# Side-chain changes in an antibody against a monooxygenase

The target is an antibiotic biosynthesis monooxygenase from Burkholderiaceae, possibly a single domain: MITVSLSVKEMHHTEFLREMLLNARQSRDLEPGCHRFDVAVSVDDTCSVFLYELYESEADFEAHLRMEHYRRFDEATRDWITSKVVNRFHLCD

The starting binder is an antibody Fv: VH: EVQLVESGGGLIQPGGSLRLSCAASGLDIEDDLISWVRQAPGKGLEWVSVIFAFDVIFYADSVKGRFTISRDNSKNTLYLQMNSLRAEDTAVYYCARIKKDGSSWGQGTLVTVSS VL: DIQMTQSPSSLSASVGDRVTITCQASQDISNVLNWYQQKPGKAPKLLIYDASKLQTGVPSRFSGSGSGTDFTFTISSLQPEDIATYYCQQLFGYSFTFGQGTRLEIK

Co-folded model of the target and the binder:
């Protein structure tokens, strides 16, 4: 399980969300090891974005980072991000 | 059930233009991932283009600049505008929804580019 | 573009034989690979997805294996209805490229 907390530049917030939603859909549609990819926006701050991602294994998350759709997303959006925190978890039964 | 039906194929001269249609049912063309794939007579499958949500589009190098995908969401229909056609564009053209765990294909429509 | 090299180009085998087809990617594509069967005059049919997972309704004699760059498709006991051309396809990059195909015939 991966969680991502992002802050984005106000002037790019709408464009960032569009690119993120596209990346999320492409991840679910094309990646064998991607089981879940949720995009949420803070109710208090539209520039605060939260991701909940579920992968079969750590290797599948690493594969996600090498896919062309992730690379396109990263290239398009990296200059719009003001902060990014990635956390990794193991789901417990 | 997903169904895809191609139409608009025919005989055209080199340099000509043709528009193919892909009518969809059982999916929403606006929100889904759709590809065009072609197969020259007696040859293998060749990926041509793909459209994603938000009109994000990729083309094979062999057609880039000559072919354009578009869609009419009110008709749930995808189009492939083919310009500057060449003899090597002669093929059966399929529209297909190709995902990691499933594919749905139309029956194909034949495009013949010949003098 | 990611190139998919498929071997052999054609194959002739007897009913009951084990058939093996290979596909090699020009770069690591993880397990993001499909196998299709195409019969004459018909659209391709998905048999195997994620390199090794059997599509619903596909007979268990079909199987796939591999990860990274080298992939194998197997028919454990060839049946007369398995006459077709077989293709691998990668979905790792946007240019969803296919292998050149393997035409399978019954002796």
């Amino acid at each position: 399980m991966i969680t991502v907390s992002l802050s984005v530049k106000e002037m790019h917030h709408t464009e960032f969300l569009r690119e993120m939603l596209l990346n999320a859909r492409q991840s679910r549609d094309l990646e064998p090891g991607c089981h879940r990819f949720d995009v949420a926006v803070s109710v208090d701050d539209t520039c605060s974005v939260f991701l909940y991602e579920l992968y079969e294994s750590e290797a599948d998350f690493e594969a996600h980072l090498r896919m062309e759709h992730y690379r396109r997303f990263d290239e398009a959006t990296r200059d719009w991000i003001t902060s990014k925190v990635v956390n990794r978890f193991h789901l417990c039964d | 059930e997903v169904q895809l039906v191609e139409s608009g194929g025919g005989l055209i001269q080199p340099g000509g233009s043709l528009r193919l249609s892909c009518a969809a049912s059982g999916l929403d063309i606006e929100d889904d991932l759709i590809s065009w794939v072609r197969q020259a007579p007696g040859k293998g499958l060749e990926w041509v283009s793909v459209i994603f949500a938000f009109d994000v589009i990729f083309y094979a190098d062999s057609v880039k600049g000559r072919f354009t995908i578009s869609r009419d969401n009110s008709k749930n229909t995808l189009y492939l505008q083919m310009n500057s056609l060449r003899a090597e564009d002669t093929a059966v053209y399929y529209c297909a929804r190709i995902k990691k765990d499933g594919s749905s294909w139309g029956q194909g429509t034949l495009v013949t580019v010949s003098s | 573009d990611i190139q998919m090299t498929q071997s052999p180009s054609s194959l002739s085998a007897s009913v009951g034989d084990r058939v093996t087809i290979t596909c090699q990617a020009s770069q690591d594509i993880s397990n993001v690979l499909n196998w299709y069967q195409q019969k004459p005059g018909k659209a391709p049919k998905l048999l195997i997805y994620d390199a090794s997972k059997l599509q619903t309704g596909v007979p268990s004699r079909f199987s796939g294996s591999g990860s990274g760059t080298d992939f194998t498709f197997t028919i454990s006991s060839l049946q007369p209805e398995d006459i077709a051309t077989y293709y691998c396809q990668q979905l790792f990059g946007y240019s969803f490229t296919f292998g050149q195909g393997t035409r399978l015939e019954i002796k």

The site is largely helical, mixing hydrophobic residues (Leu21, Leu22, Leu30) with charged ones (Arg25, Asp29, Arg66), and includes Pro32 and Met67 in loops. H: and L: mark the antibody's heavy and light chains, and unprefixed residues belong to the target. Numbering runs sequentially along each chain rather than following an antibody scheme.

All structures and binding effects described here are computed, not measured. Each trial is compared with the parent sequence, the best design up to that point.

## Trial 1: H:valine 56 to threonine and L:phenylalanine 92 to tyrosine

What does adding a hydroxyl at both positions do?

Result: The pair gives a large predicted loss. H:Val56 lies against Leu22 and Arg72, and L:Phe92 against Arg66 and Met67, but the variant cannot be placed reliably. Burying polar groups may be costly, though neither change can be blamed individually.

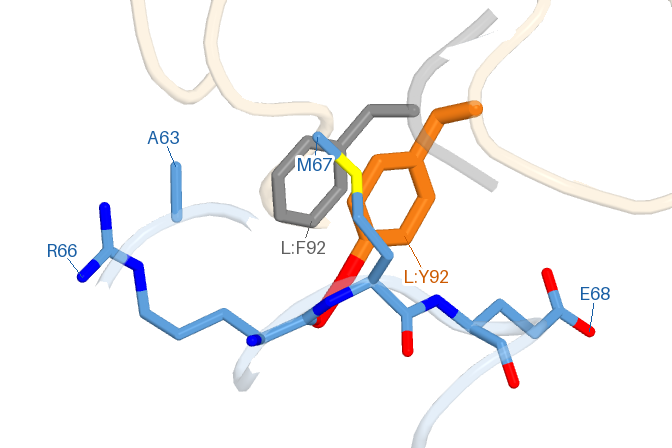
L:phenylalanine 92 to tyrosine near Ala63, Arg66, Met67 and Glu68, with the old side chain gray, the new orange and target residues blue. Here and below, any dashes link polar atoms that lie close in one sampled model; the text goes by what most predictions agree on, which may be fewer bonds.

## Trial 2: L:aspartate 28 to histidine

How does histidine fare here in CDR-L1?

Result: It ranks far lower. The aspartate forms a salt bridge with Arg66, which a mostly neutral histidine is unlikely to replace. No dependable binding arrangement emerges.

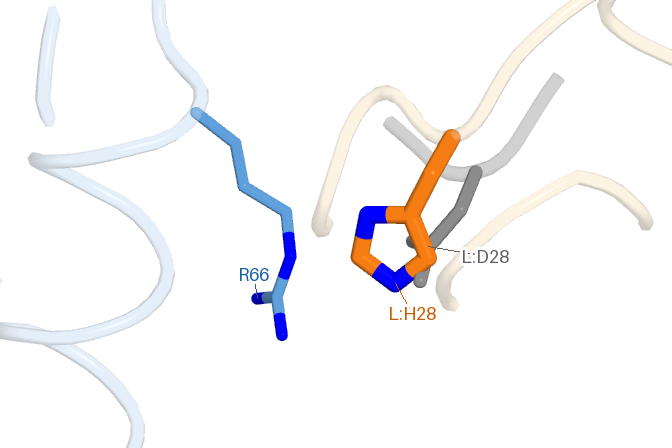
L:aspartate 28 to histidine, beside Arg66.

## Trial 3: H:lysine 99 to arginine

Are these positive residues interchangeable in CDR-H3?

Result: Arginine is inferior by the score. Lysine rests against Asp29 and pairs with its charge. The broader guanidinium group may fit poorly, but the variant's placement is too uncertain to tell.

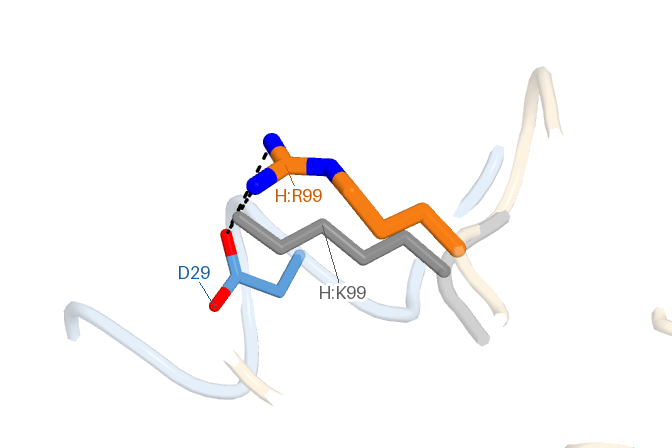
H:lysine 99 to arginine, beside Asp29.

## Trial 4: H:leucine 33 to tyrosine

What happens with an aromatic ring here in CDR-H1?

Result: The variant is a much poorer predicted binder. Leucine only grazes Asp29 and Leu30, and tyrosine yields no trustworthy complex. The ring may need more room than is available.

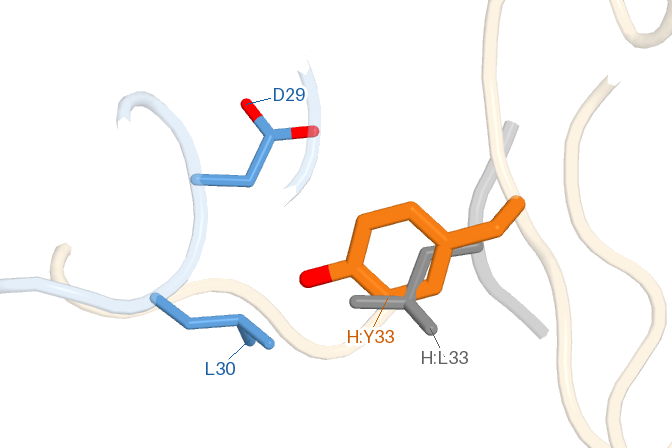
H:leucine 33 to tyrosine, near Asp29 and Leu30.

## Trial 5: H:alanine 53 to leucine

How does CDR-H2 respond to a longer hydrophobic side chain?

Result: This is a predicted gain, and it carries forward. Alanine touches Arg25, whereas leucine reaches Leu22, a natural hydrophobic partner. H:Asp32 also gains a salt bridge to Arg25, although H:Lys99 comes near that same positive charge and H:Val56 leaves Arg72. The benefit may come partly from this rearrangement.

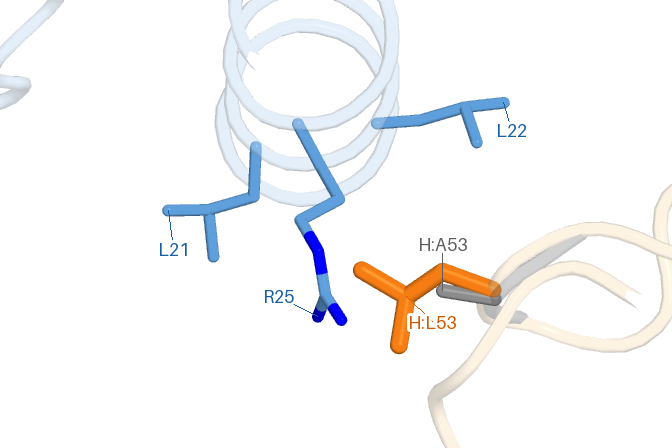
H:alanine 53 to leucine, near Leu21, Leu22 and Arg25.

## Trial 6: H:glycine 102 to lysine

What follows from adding a positive side chain to CDR-H3?

Result: The design ranks higher and becomes the parent sequence. Neither residue touches the target consistently, and H:Lys100 loses contact with Pro32, so the contacts do not explain the gain.

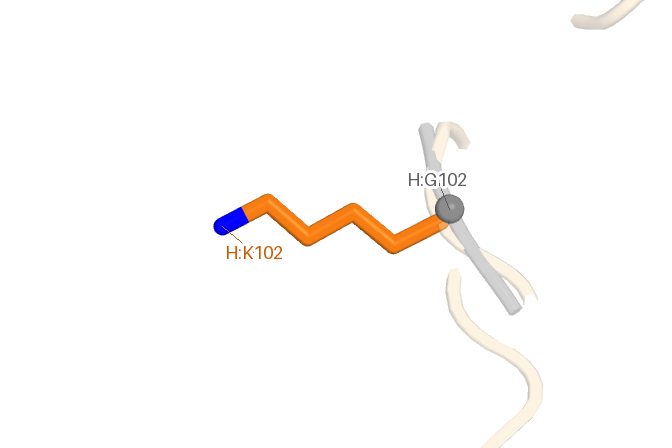
H:glycine 102 to lysine, with no target residue close enough to show.

## Trial 7: H:aspartate 101 to arginine

What about reversing the charge next door?

Result: A predicted loss follows. Neither side chain makes a lasting target contact, leaving the cause open. Crowding positive charges among the loop's lysines is one possibility.

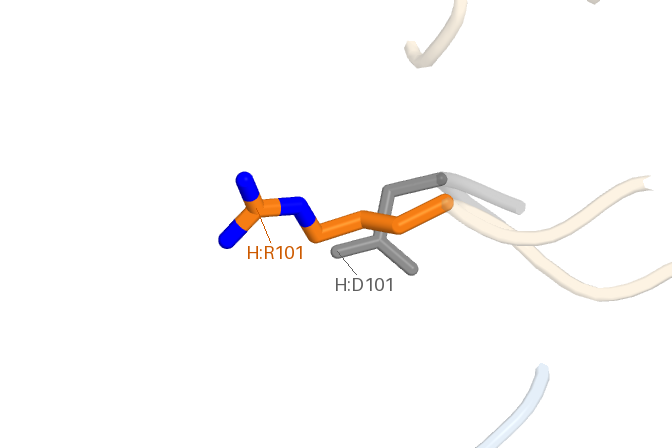
H:aspartate 101 to arginine, with no target residue in range.

## Trial 8: H:leucine 33 to asparagine

How does a polar residue of similar size compare?

Result: The ranking is about level, and leucine stays. In this parent sequence leucine sits against Asp29, which asparagine only brushes. Given the tyrosine result, size seems to matter more here than hydrophobicity.

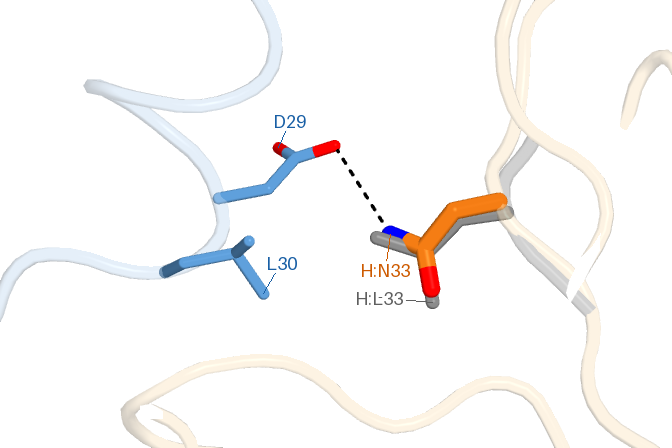
H:leucine 33 to asparagine, near Asp29 and Leu30.

## Trial 9: L:valine 32 to alanine

What does trimming this CDR-L1 side chain do?

Result: Predicted binding hardly moves, and valine is retained. Alanine keeps the contact with Pro32 but loses Met67, suggesting that the latter adds little from this position.

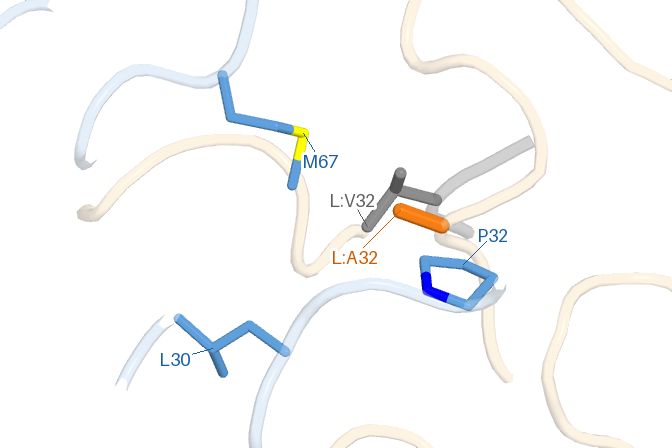
L:valine 32 to alanine, near Leu30, Pro32 and Met67.

## Trial 10: L:phenylalanine 92 to alanine

What happens when this CDR-L3 ring is removed?

Result: The variant is far inferior by the score. Alanine still touches Met67 and makes a backbone hydrogen bond with Glu68, but the packing against Arg66 disappears. Heavy-chain contacts with Asp29 and Leu30 also slip, so the ring may help seat the whole antibody.

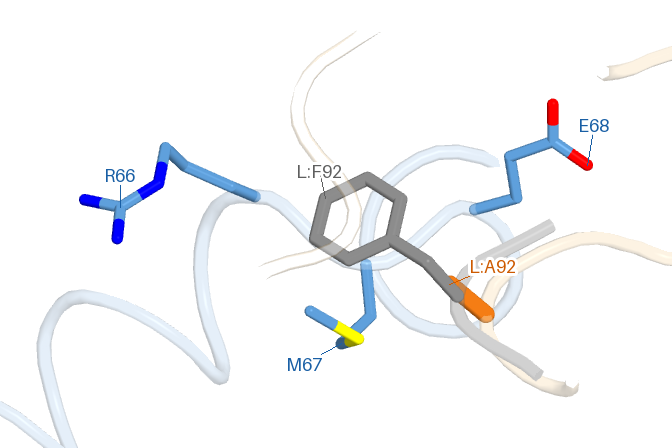
L:phenylalanine 92 to alanine, near Arg66, Met67 and Glu68.

## Trial 11: H:aspartate 32 to glycine

What is the effect of removing this CDR-H1 charge?

Result: The two rank about equally, and aspartate remains. Glycine removes a like-charge approach to Asp29 but makes no stable contact itself. Relief from repulsion may offset giving up the aspartate's occasional pairing with Arg25.

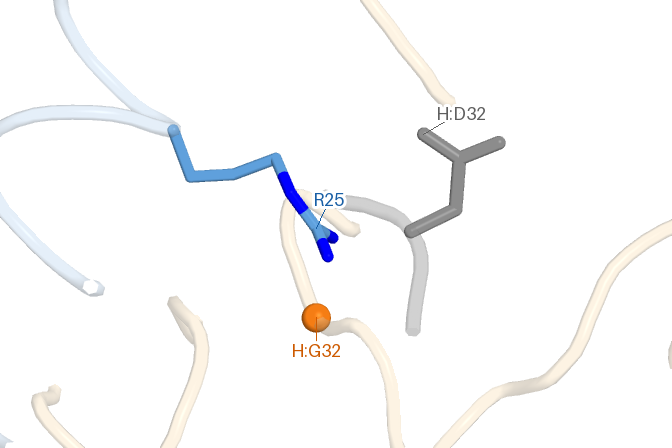
H:aspartate 32 to glycine, near Arg25.

## Trial 12: L:asparagine 31 to arginine

How does a long, positive side chain fare in CDR-L1?

Result: It makes a better predicted binder and is adopted. Asparagine rests on Pro32, while arginine extends to a salt bridge with Asp60. H:Lys100 also regains Pro32. The new charge pair plausibly accounts for the gain.

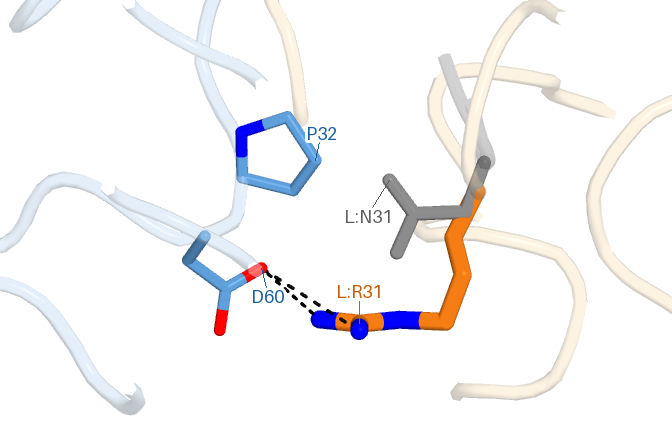
L:asparagine 31 to arginine, near Pro32 and Asp60.

## Trial 13: L:leucine 91 to glycine

What does losing this CDR-L3 side chain do?

Result: It brings a large predicted loss. Both residues make only glancing contact with Leu30 and Met67, although the H:Asp32 salt bridge to Arg25 disappears. Direct contacts explain little, and leucine may instead support the surrounding loops.

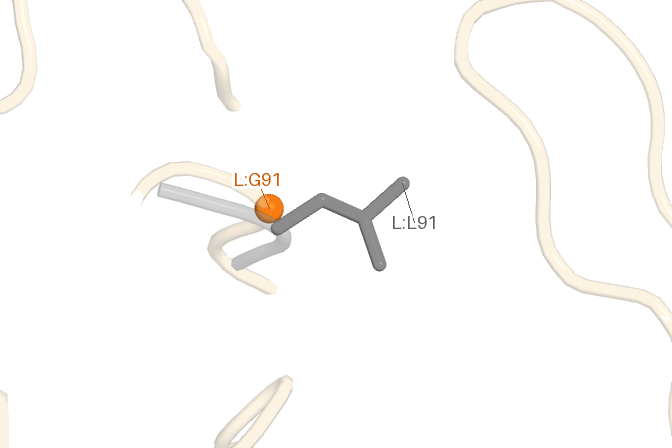
L:leucine 91 to glycine, with no target residue near enough to draw.

## Trial 14: H:phenylalanine 52 to serine

How does a small polar residue compare with this CDR-H2 ring?

Result: Serine ranks lower. Phenylalanine covers Gln26 and Leu30, whereas serine merely skims Leu22 and Gln26. H:Leu33 shifts from Asp29 to Leu30, apparently without making up for the lost surface.

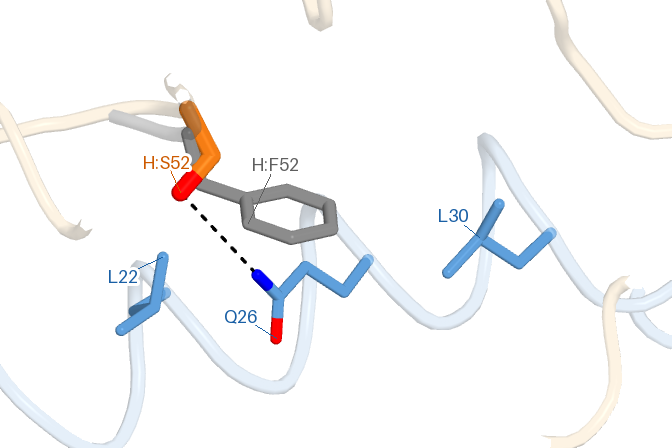
H:phenylalanine 52 to serine, near Leu22, Gln26 and Leu30.

## Trial 15: H:phenylalanine 52 to leucine

And a branched hydrophobic residue at the same position?

Result: Leucine is a poorer predicted binder than phenylalanine. It meets Leu22 and Gln26 but misses Leu30, which H:Leu33 and L:Leu91 take up, and H:Asp32 loses its bridge to Arg25. Both replacements suggest that the ring's size and shape matter.

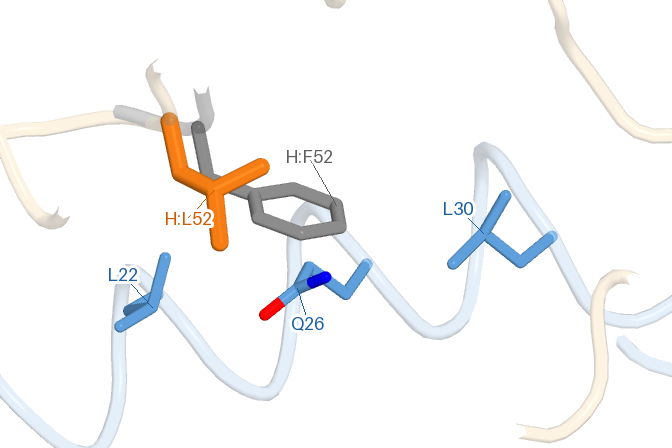
H:phenylalanine 52 to leucine, near Leu22, Gln26 and Leu30.

## Trial 16: H:aspartate 31 to glutamate

What does lengthening this acidic side chain do?

Result: There is no clear predicted difference, so aspartate stays. Both residues hydrogen-bond to Arg25 through their backbone, which probably makes side-chain length unimportant.

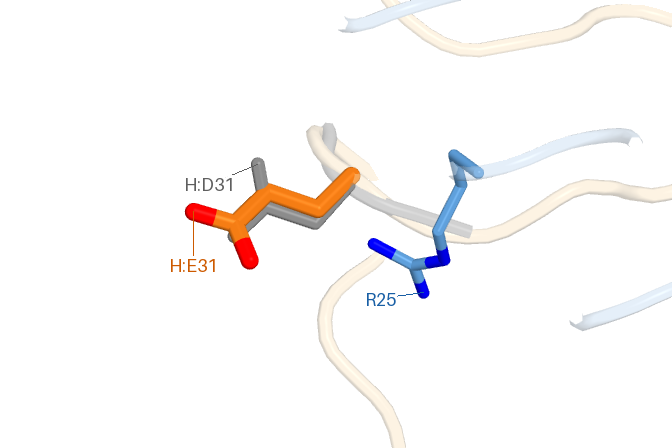
H:aspartate 31 to glutamate, beside Arg25.

## Trial 17: H:lysine 100 to histidine and L:tyrosine 94 to isoleucine

How do these changes in CDR-H3 and CDR-L3 act together?

Result: The pair is superior by the score and is kept. Histidine gives up lysine's hydrogen bonds to the backbone of Arg28, Glu31 and Cys34. It retains the backbone bond with Asp29 and the packing against Leu30, Glu31 and Pro32.

Isoleucine preserves tyrosine's contacts with Glu68 and His69 but leaves Arg72, which H:Phe58 now meets. L:Arg31 adds contact with Pro32 and a salt bridge to Glu56. The interface may settle more favorably overall, but neither change can be credited alone.

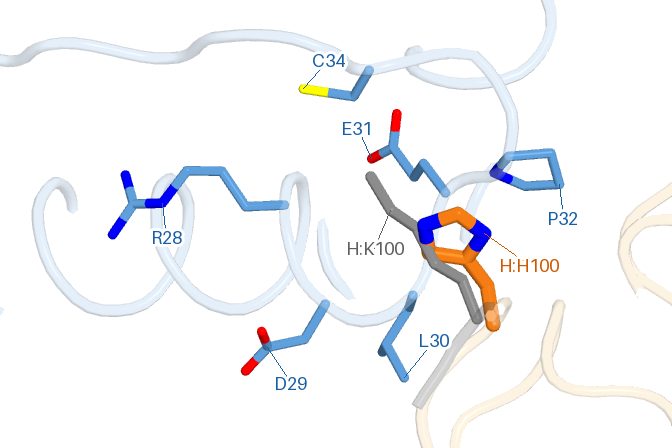
H:lysine 100 to histidine, near Arg28, Asp29, Leu30, Glu31, Pro32 and Cys34.

## Trial 18: L:aspartate 50 to alanine

What happens when this CDR-L2 carboxylate goes?

Result: The ranking is essentially unchanged, and aspartate is retained. Both residues touch Pro32, a contact that needs no charge. L:Phe92 loses its backbone bond with Glu68 at no evident cost.

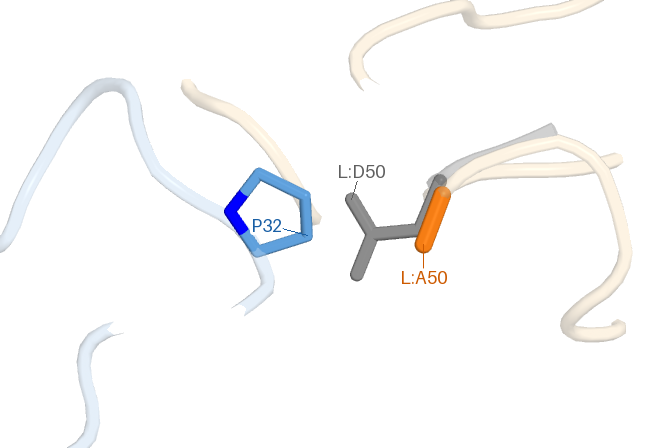
L:aspartate 50 to alanine, beside Pro32.

## The final design

The best design, from trial 17, carries H:Leu53, H:His100, H:Lys102, L:Arg31 and L:Ile94. It ranks far higher than the start, and its interface is modelled with confidence.

Final sequence: VH: EVQLVESGGGLIQPGGSLRLSCAASGLDIEDDLISWVRQAPGKGLEWVSVIFLFDVIFYADSVKGRFTISRDNSKNTLYLQMNSLRAEDTAVYYCARIKHDKSSWGQGTLVTVSS VL: DIQMTQSPSSLSASVGDRVTITCQASQDISRVLNWYQQKPGKAPKLLIYDASKLQTGVPSRFSGSGSGTDFTFTISSLQPEDIATYYCQQLFGISFTFGQGTRLEIK

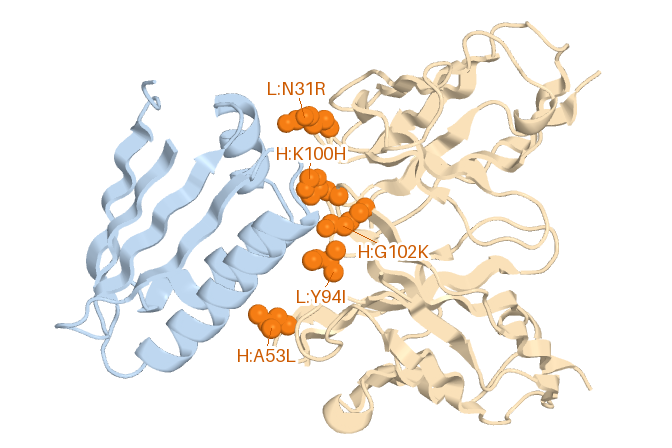
The final complex, with the target pale blue, the binder pale orange and side chains that differ from the start as orange spheres.

## What this target wants from a binder

The predictions favor phenylalanine at H:52, over Gln26 and Leu30, and at L:92, over Arg66 and Met67. They also favor complementary charges: L:Asp28 facing Arg66, H:Lys99 facing Asp29, and L:Arg31 reaching Glu56 and Asp60. H:Phe54 and L:Phe96 supply further hydrophobic contacts, though neither is varied.

Leucine is preferred at H:53, although its contact with Leu22 does not persist in the final model. H:Leu53, H:Lys102 and L:Leu91 all appear to help despite little steady contact. H:His100 and L:Ile94 are supported only as a pair.

The predictions argue against shrinking H:Phe52, L:Phe92 or L:Leu91, and against tyrosine at H:33, histidine at L:28, arginine at H:99 or H:101, and H:Thr56 combined with L:Tyr92. H:31, H:32, L:32 and L:50 tolerate the changes tried, as H:33 tolerates asparagine.